Student: Which surface does this nanobody cover on its target, an isopentenyl-diphosphate Delta-isomerase from Actinomycetes?

Target: MVELLGEDGQVIGNQPKATVHTTDTPLHRAFSVHLVAPDGRVMLTRRALGKVTWPGDWTNACCGHPAPGESDVEAIHRRTATELNIPADAVGAPRAAIPGFRYRAVDASGIVENEVCPVYVADLLVGPADLPAPNPEEVMDVAWAEWPHLREALTTVPFAFSPWLVRHVETPVLDELLVR

Starting nanobody: QVQLQESGGGLVQAGGSLRLSCAASGSISGIIEMGWYRQAPGKEREFVAGIAANGSTFYADSVKGRFTISRDNAKNTVYLQMNSLKPEDTAVYYCAVEPSDGDIPKKGLGEGSDYWGQGTQVTVSS

The two are predicted to dock like this:
């Protein structure tokens, strides 16, 4: 289940996750999170080929849909554990970076994403070498980048990344949180 | 197709305990998460607890410390131990399964694309 949103961002209903993404996707609640390793590098993930939207694309660490009545922080810990196999105690408290982030995009197959999708940053409490492999049903590859290099890539070669990740850098807010 | 069998609901006094069970059967090639939701009269269905395939557990803030979710992977069965029950916990409790995206039919518009139990009533009297 995902929460459907009205124009003012209020919850107006719920819909099964399996049916929400169509060619005419209703506005719904989501989150995005960036994960920062102790060495300061930012996690990138490649979406598994079985994903409904943007299969195979490189993006931020995790995106997901809070369940009805679930807070964003609860959802972040749940989905980073479910999709990345990262234990909740290895993920620090998420900090809101872009709480009003909203976007609409159409992938190559014509499926629409249409979300109010607050962007968070959380520190990883263990390094990349100590993390387990992600759930291969959700993530097919992982990479690590220094934020200034990733930020420049998002600006100069945006077509290599998911559209929401590209839009995260339209404001400088993440620079304050991710430069180490 | 996934089939969900729920049991364990009932009437209990405040401070009491109940244990819910949900067995998942059928063609399950990739379950990402199993869990429990509840719906009180006049309210939307809300998340209660979940357990991921790797054994990680998650709880809504309203039930942390009182409810415990567990799973028997050999039986694809999830349990919800509910302790220190309050009248506010009165609801219909639903078992749910999240399959991987690869197991969702094309267009995802078919009946049964969400896998839910029938619900079991939990009533906590004051």
């Amino acid at each position: 289940m995902v929460e459907l949103l009205g124009e003012d961002g209020q919850v107006i209903g719920n819909q099964p996750k399996a049916t929400v993404h169509t060619t005419d996707t209703p506005l719904h609640r989501a989150f995005s999170v960036h994960l920062v390793a102790p060495d300061g590098r930012v996690m990138l993930t490649r979406r598994a080929l079985g994903k409904v939207t943007w299969p195979g694309d490189w993006t931020n660490a995790c995106c997901g849909h809070p369940a009805p009545g679930e807070s964003d922080v609860e959802a972040i810990h749940r989905r980073t554990a479910t999709e990345l196999n990262i234990p909740a105690d290895a993920v620090g408290a998420p900090r809101a970076a872009i709480p009003g982030f909203r976007y609409r995009a159409v992938d190559a197959s014509g499926i629409v994403e249409n979300e109010v999708c607050p962007v968070y940053v959380a520190d990883l409490l263990v390094g990349p070498a100590d993390l387990p492999a992600p759930n291969p049903e959700e993530v097919m590859d992982v990479a690590w980048a220094e934020w200034p290099h990733l930020r420049e890539a998002l600006t100069t070669v945006p077509f290599a990344f998911s559209p929401w990740l590209v839009r995260h850098v339209e404001t400088p807010v993440l620079d304050e949180l991710l430069v180490r | 197709q996934v089939q969900l069998q729920e049991s364990g609901g009932g009437l209990v006094q405040a401070g009491g305990s109940l244990r819910l069970s949900c067995a998942a059967s059928g063609s399950i090639s990739g379950i990402i998460e199993m869990g429990w939701y509840r719906q009180a009269p006049g309210k939307e269905r809300e998340f209660v607890a979940g357990i991921a395939a790797n054994g990680s557990t998650f709880y809504a803030d309203s039930v942390k410390g009182r409810f415990t979710i567990s799973r028997d992977n050999a039986k694809n069965t999830v349990y919800l131990q509910m302790n220190s029950l309050k009248p506010e916990d009165t609801a219909v409790y639903y078992c749910a399964v999240e399959p991987s995206d690869g197991d969702i039919p094309k267009k995802g518009l078919g009946e049964g694309s969400d896998y839910w139990g029938q619900g079991t009533q939990v009533t906590v009297s004051s």

Tutor: It covers the helical stretch from target E74 to T82 and nearby loops, including those bearing K17, K51, A67 and E137. Numbering is sequential along each chain, with no antibody scheme. All structures and binding effects here are computed, and none has been tested experimentally.

Student: Taking the starting design as the incumbent, what does S113->Y in CDR3 do?

Tutor: The mutant is predicted to bind more weakly. Binder S113 has no stable contact with the target, and the mutant cannot be placed reliably, so the contacts leave the loss unexplained.

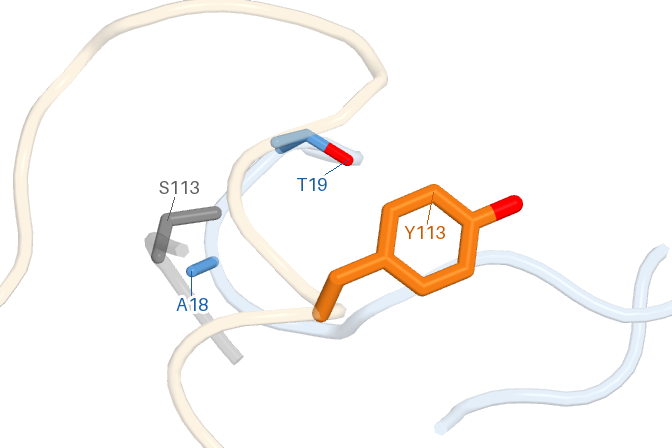
S113->Y is overlaid on the earlier pose near target A18 and T19, with the old side chain gray, the new one orange and target residues blue. Here and below, any dashes link polar atoms that lie close in one sampled model; the text counts only contacts that most of the models share.

Student: And I32->G in CDR1?

Tutor: That is a large predicted loss, with no dependable pose. Binder I32 only grazes target R79, T82, N135, E137 and E138. Glycine may leave a gap there or make the loop too flexible.

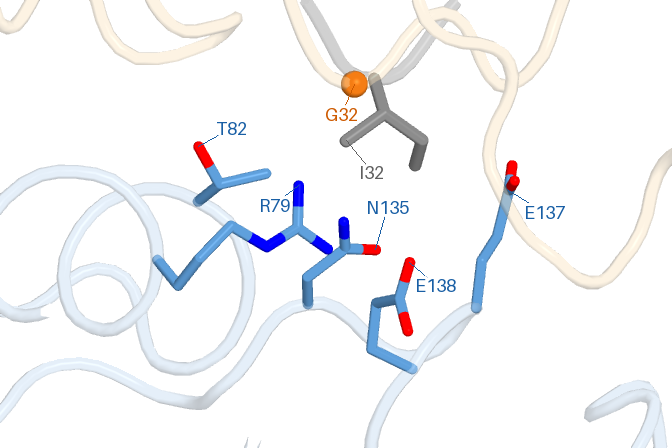
I32->G is shown with target R79, T82, N135, E137 and E138.

Student: What about F58->I in CDR2?

Tutor: It scores far below the incumbent. Binder F58 lies against target R78 and A81. The mutant's pose is uncertain, but a branched side chain probably cannot replace a flat ring alongside arginine.

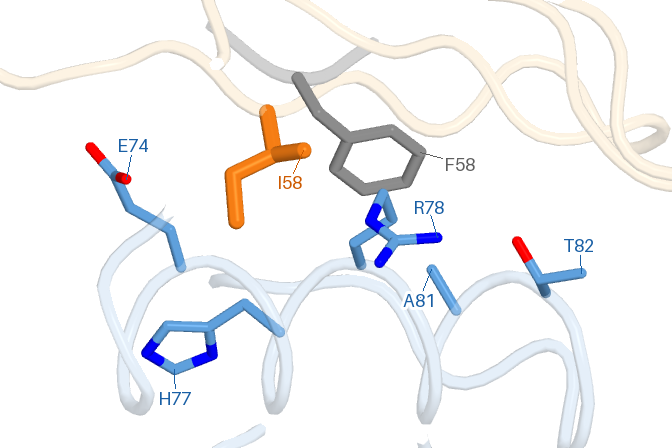
F58->I is shown with target E74, H77, R78, A81 and T82.

Student: How does E98->W/S100->H/L109->T fare in CDR3?

Tutor: Predicted binding is greatly reduced, and no convincing pose emerges. Binder E98 forms salt bridges with target K17 and R79, while S100 and L109 only brush E137 and T19, respectively. Losing the acid is a plausible cause, though no substitution is isolated.

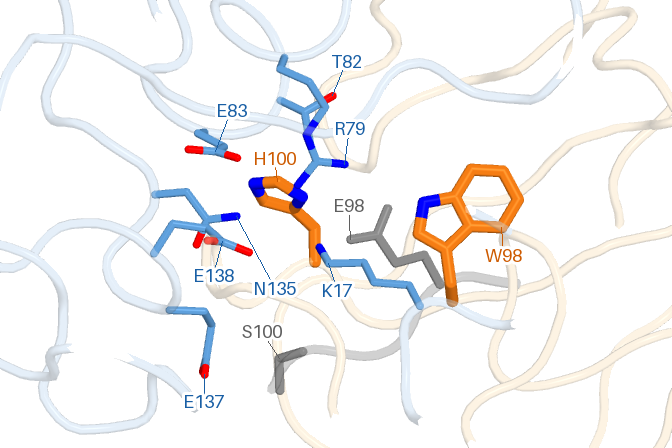
E98->W and S100->H are overlaid on the earlier pose near target K17, R79, T82 and E137.

Student: What happens with D114->I, also in CDR3?

Tutor: The mutant is predicted to bind much more weakly. Binder D114 makes only glancing contact with target K17 and A18. An acid may suit the lysine's surroundings or support the loop, but without a reliable mutant pose this is conjecture.

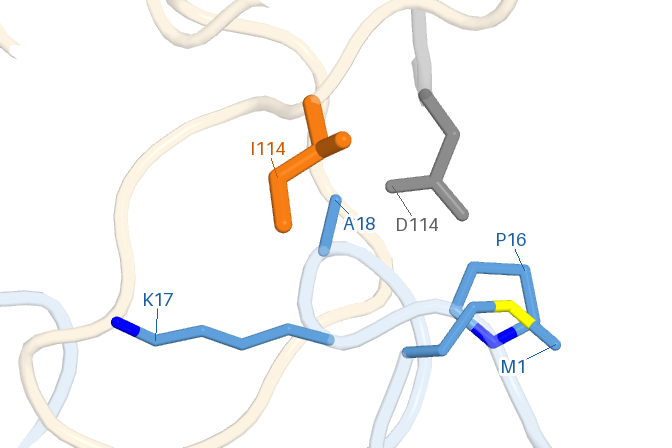
D114->I is overlaid on the earlier pose near target M1, P16, K17 and A18.

Student: And E33->M in CDR1?

Tutor: It brings a large predicted loss and an unresolved pose. Binder E33 rests against target R78, forms salt bridges with R78 and R79, and hydrogen-bonds to T82. Methionine has similar reach but lacks the carboxylate those bonds depend on.

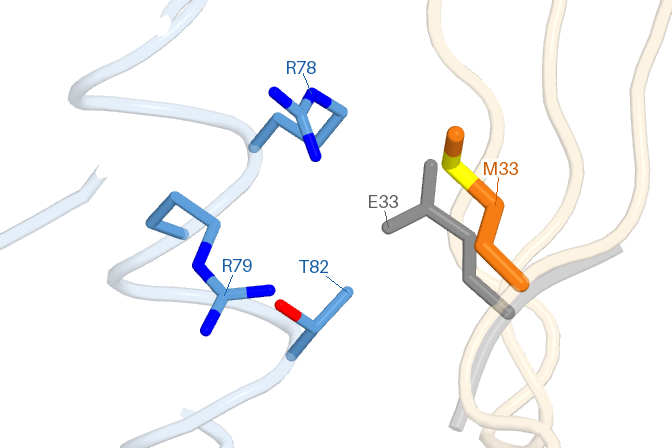
E33->M is shown with target R78, R79 and T82.

Student: What does F58->E do?

Tutor: It scores far below the incumbent, with no trustworthy pose. An acid might seem suited to target R78, but glutamate and isoleucine both fall short here, suggesting that R78 and A81 favor the broad aromatic face.

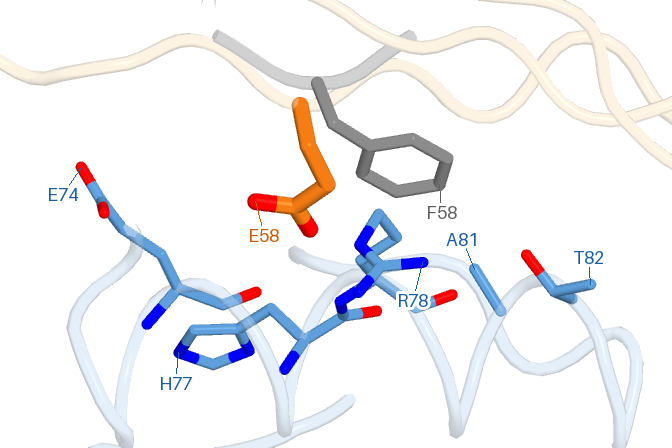
F58->E is overlaid on the earlier pose near target E74, H77, R78, A81 and T82.

Student: What about N54->G in CDR2?

Tutor: Predicted binding is improved, and this becomes the incumbent. Binder N54 hydrogen-bonds to target N85 and the A81 backbone, whereas glycine merely skims N85. Elsewhere, binder S100 gains a hydrogen bond to target E137. Perhaps glycine eases the turn and lets the nanobody settle differently, outweighing the lost bonds.

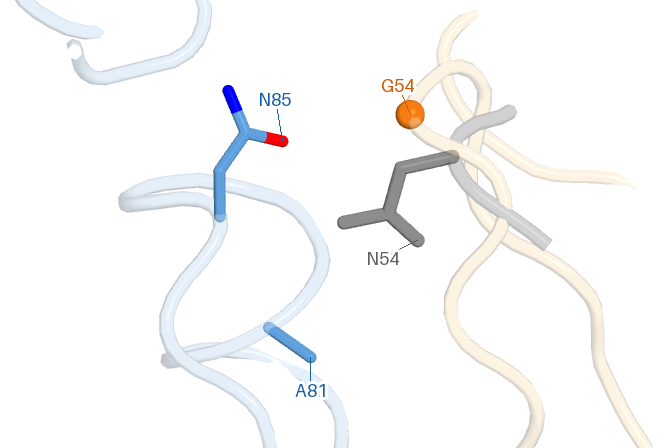
N54->G is shown with target A81 and N85.

Student: How does G54->D/S100->G/L109->F compare?

Tutor: It is a large predicted loss, and its placement is uncertain. Binder position 54 regains a side chain near target N85, position 100 loses the hydroxyl available to E137, and position 109 gains a ring near A18 and T19. Any of these could contribute.

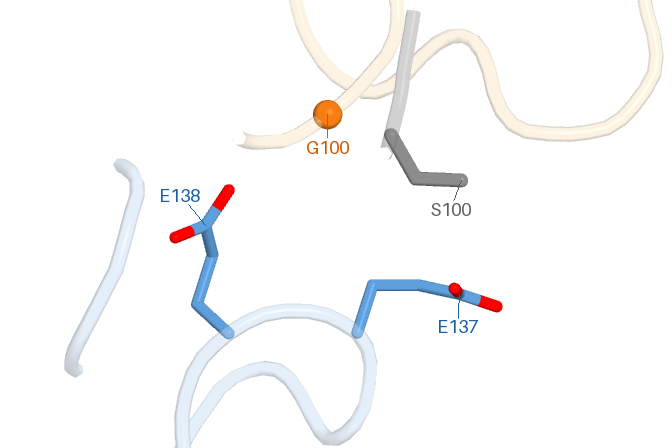
S100->G is overlaid on the earlier pose near target E137 and E138.

Student: And G102->R in CDR3?

Tutor: This mutant is predicted to bind more tightly and replaces the incumbent. Binder G102 only grazes target G50. Arginine forms a salt bridge with E137, and its backbone hydrogen-bonds to that of G50. Binder E33 also gains packing against T82, while F47 loses it against E70. Pairing a positive charge with the acidic loop probably helps.

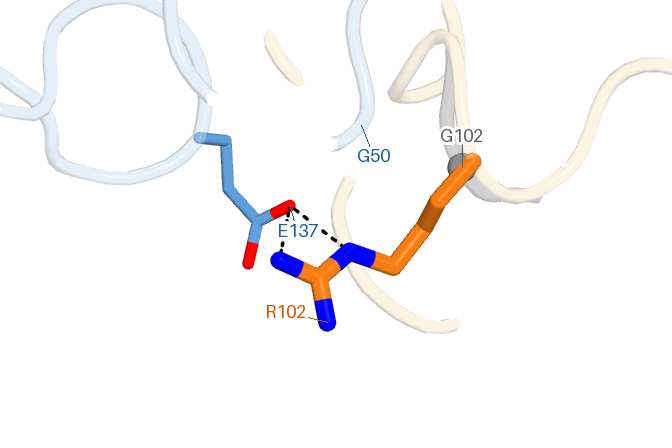
G102->R is shown with target G50 and E137.

Student: What does E33->G do?

Tutor: Predicted binding is sharply reduced, with no credible pose. Glycine removes the side chain that engages target R78, R79 and T82. Since methionine also fares badly, charge and hydrogen bonding seem to matter beyond filling space.

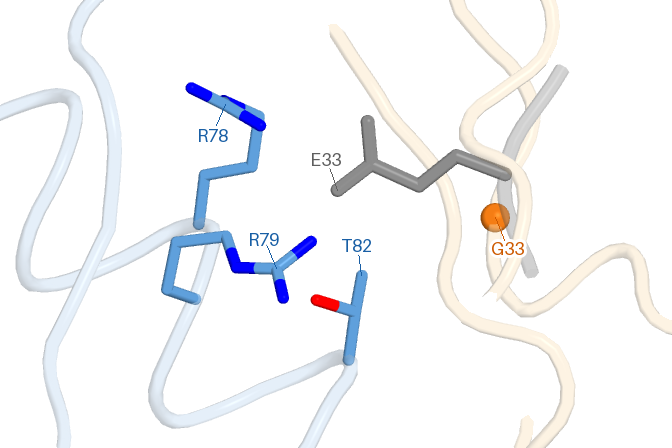
E33->G is shown with target R78, R79 and T82.

Student: What about S56->I/L109->T/E111->D, across CDR2 and CDR3?

Tutor: That is a predicted gain, and all three carry forward. Binder S56 has little contact with target A81, whereas isoleucine nestles against A81, N85, I86 and P87. Position 109 gives up a faint contact with T22, and position 111 has no lasting contact either way. Elsewhere, binder D61 and Y115 gain packing against E74 and A18, respectively, while E33 and S113 lose it against T82 and A18. Covering a largely nonpolar patch with I56 is the likeliest explanation, though it is never tested alone.

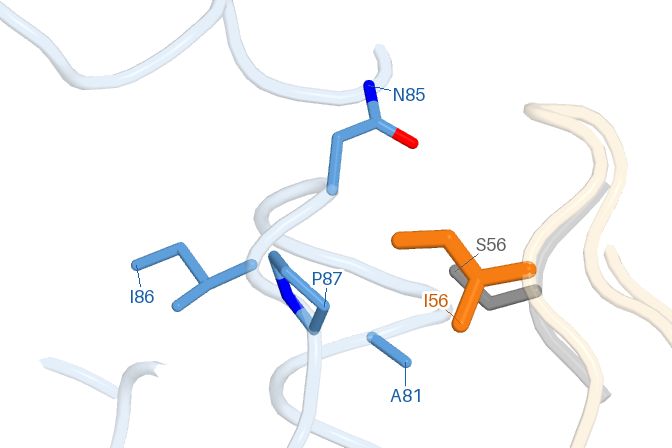
S56->I is shown with target A81, N85, I86 and P87.

Student: And D114->E?

Tutor: Predicted binding is essentially unchanged, so the incumbent stays. Neither acid holds a steady contact with the target here. Given the earlier isoleucine result, charge or polarity may matter more than length.

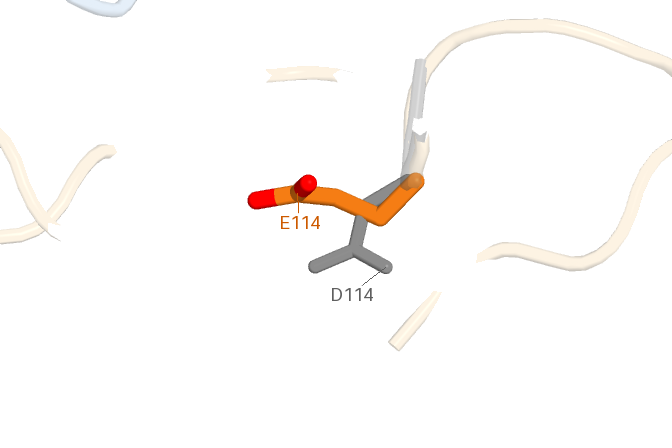
D114->E is shown with no target residue close enough to draw.

Student: How does I28->L/D101->L/G112->N fare, across CDR1 and CDR3?

Tutor: It scores far below the incumbent. Binder D101 sits against target K51 and V52, with a salt bridge to K51 and a hydrogen bond to the V52 backbone. Leucine instead just leans on G50. Position 28 makes no stable contact either way, and position 112 shifts a light touch from P16 to A18. Binder I32 also loses packing against E138, as do I104 and Y115 against A18. I suspect D101->L most, but the effects cannot be separated.

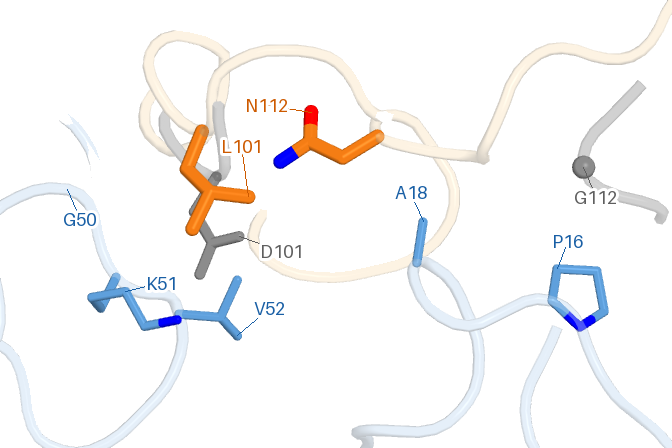
D101->L and G112->N are shown with target P16, A18, G50, K51 and V52.

Student: What does G108->P in CDR3 do?

Tutor: It scores about level with the incumbent and is not kept. Binder G108 has no persistent contact, while proline meets target T19 and T22. The added contact evidently brings no clear predicted benefit.

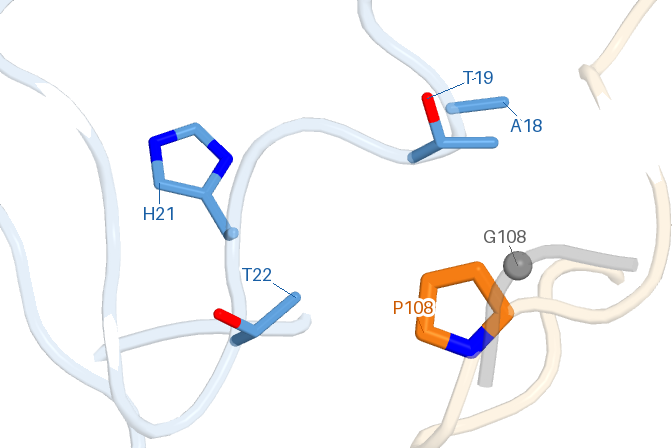
G108->P is shown with target A18, T19, H21 and T22.

Student: Which design comes out best overall?

Tutor: The one carrying N54->G/S56->I/G102->R/L109->T/E111->D. It is predicted to bind much more tightly than the start, with moderate confidence in its interface.

Final nanobody: QVQLQESGGGLVQAGGSLRLSCAASGSISGIIEMGWYRQAPGKEREFVAGIAAGGITFYADSVKGRFTISRDNAKNTVYLQMNSLKPEDTAVYYCAVEPSDRDIPKKGTGDGSDYWGQGTQVTVSS

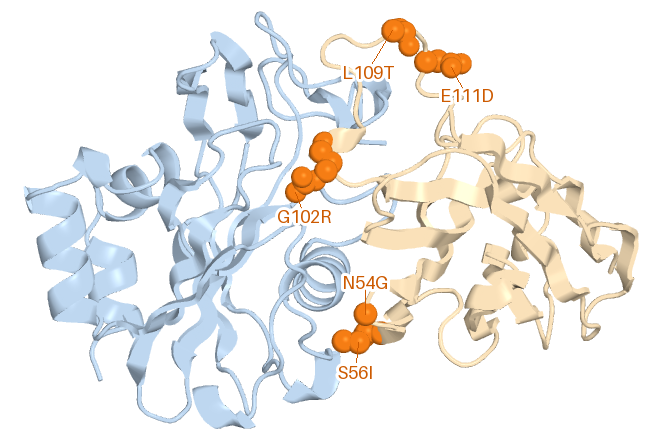
The final complex shows the target in pale blue and the binder in pale orange, with side chains that differ from the start as orange spheres.

Student: So what does this target want from a binder?

Tutor: The predictions favor an acid at binder 33 for target R78 and R79, phenylalanine at 58 against R78 and A81, and arginine at 102 for E137. They also favor isoleucine over glycine at 32, glycine over asparagine at 54, and either acid at 114.

Combined substitutions give less certain support for acids at binder 98 and 101, facing target K17/R79 and K51, a hydrogen-bonding serine at 100 beside E137, and a hydrophobic side chain at 56 near I86 and P87. Framework residues Y37, E44, F47, D61 and W116 also contact the target, but are never varied.

The predictions argue against neutralizing the acids that face basic residues, removing the ring at 58, or placing tyrosine at 113 or isoleucine at 114.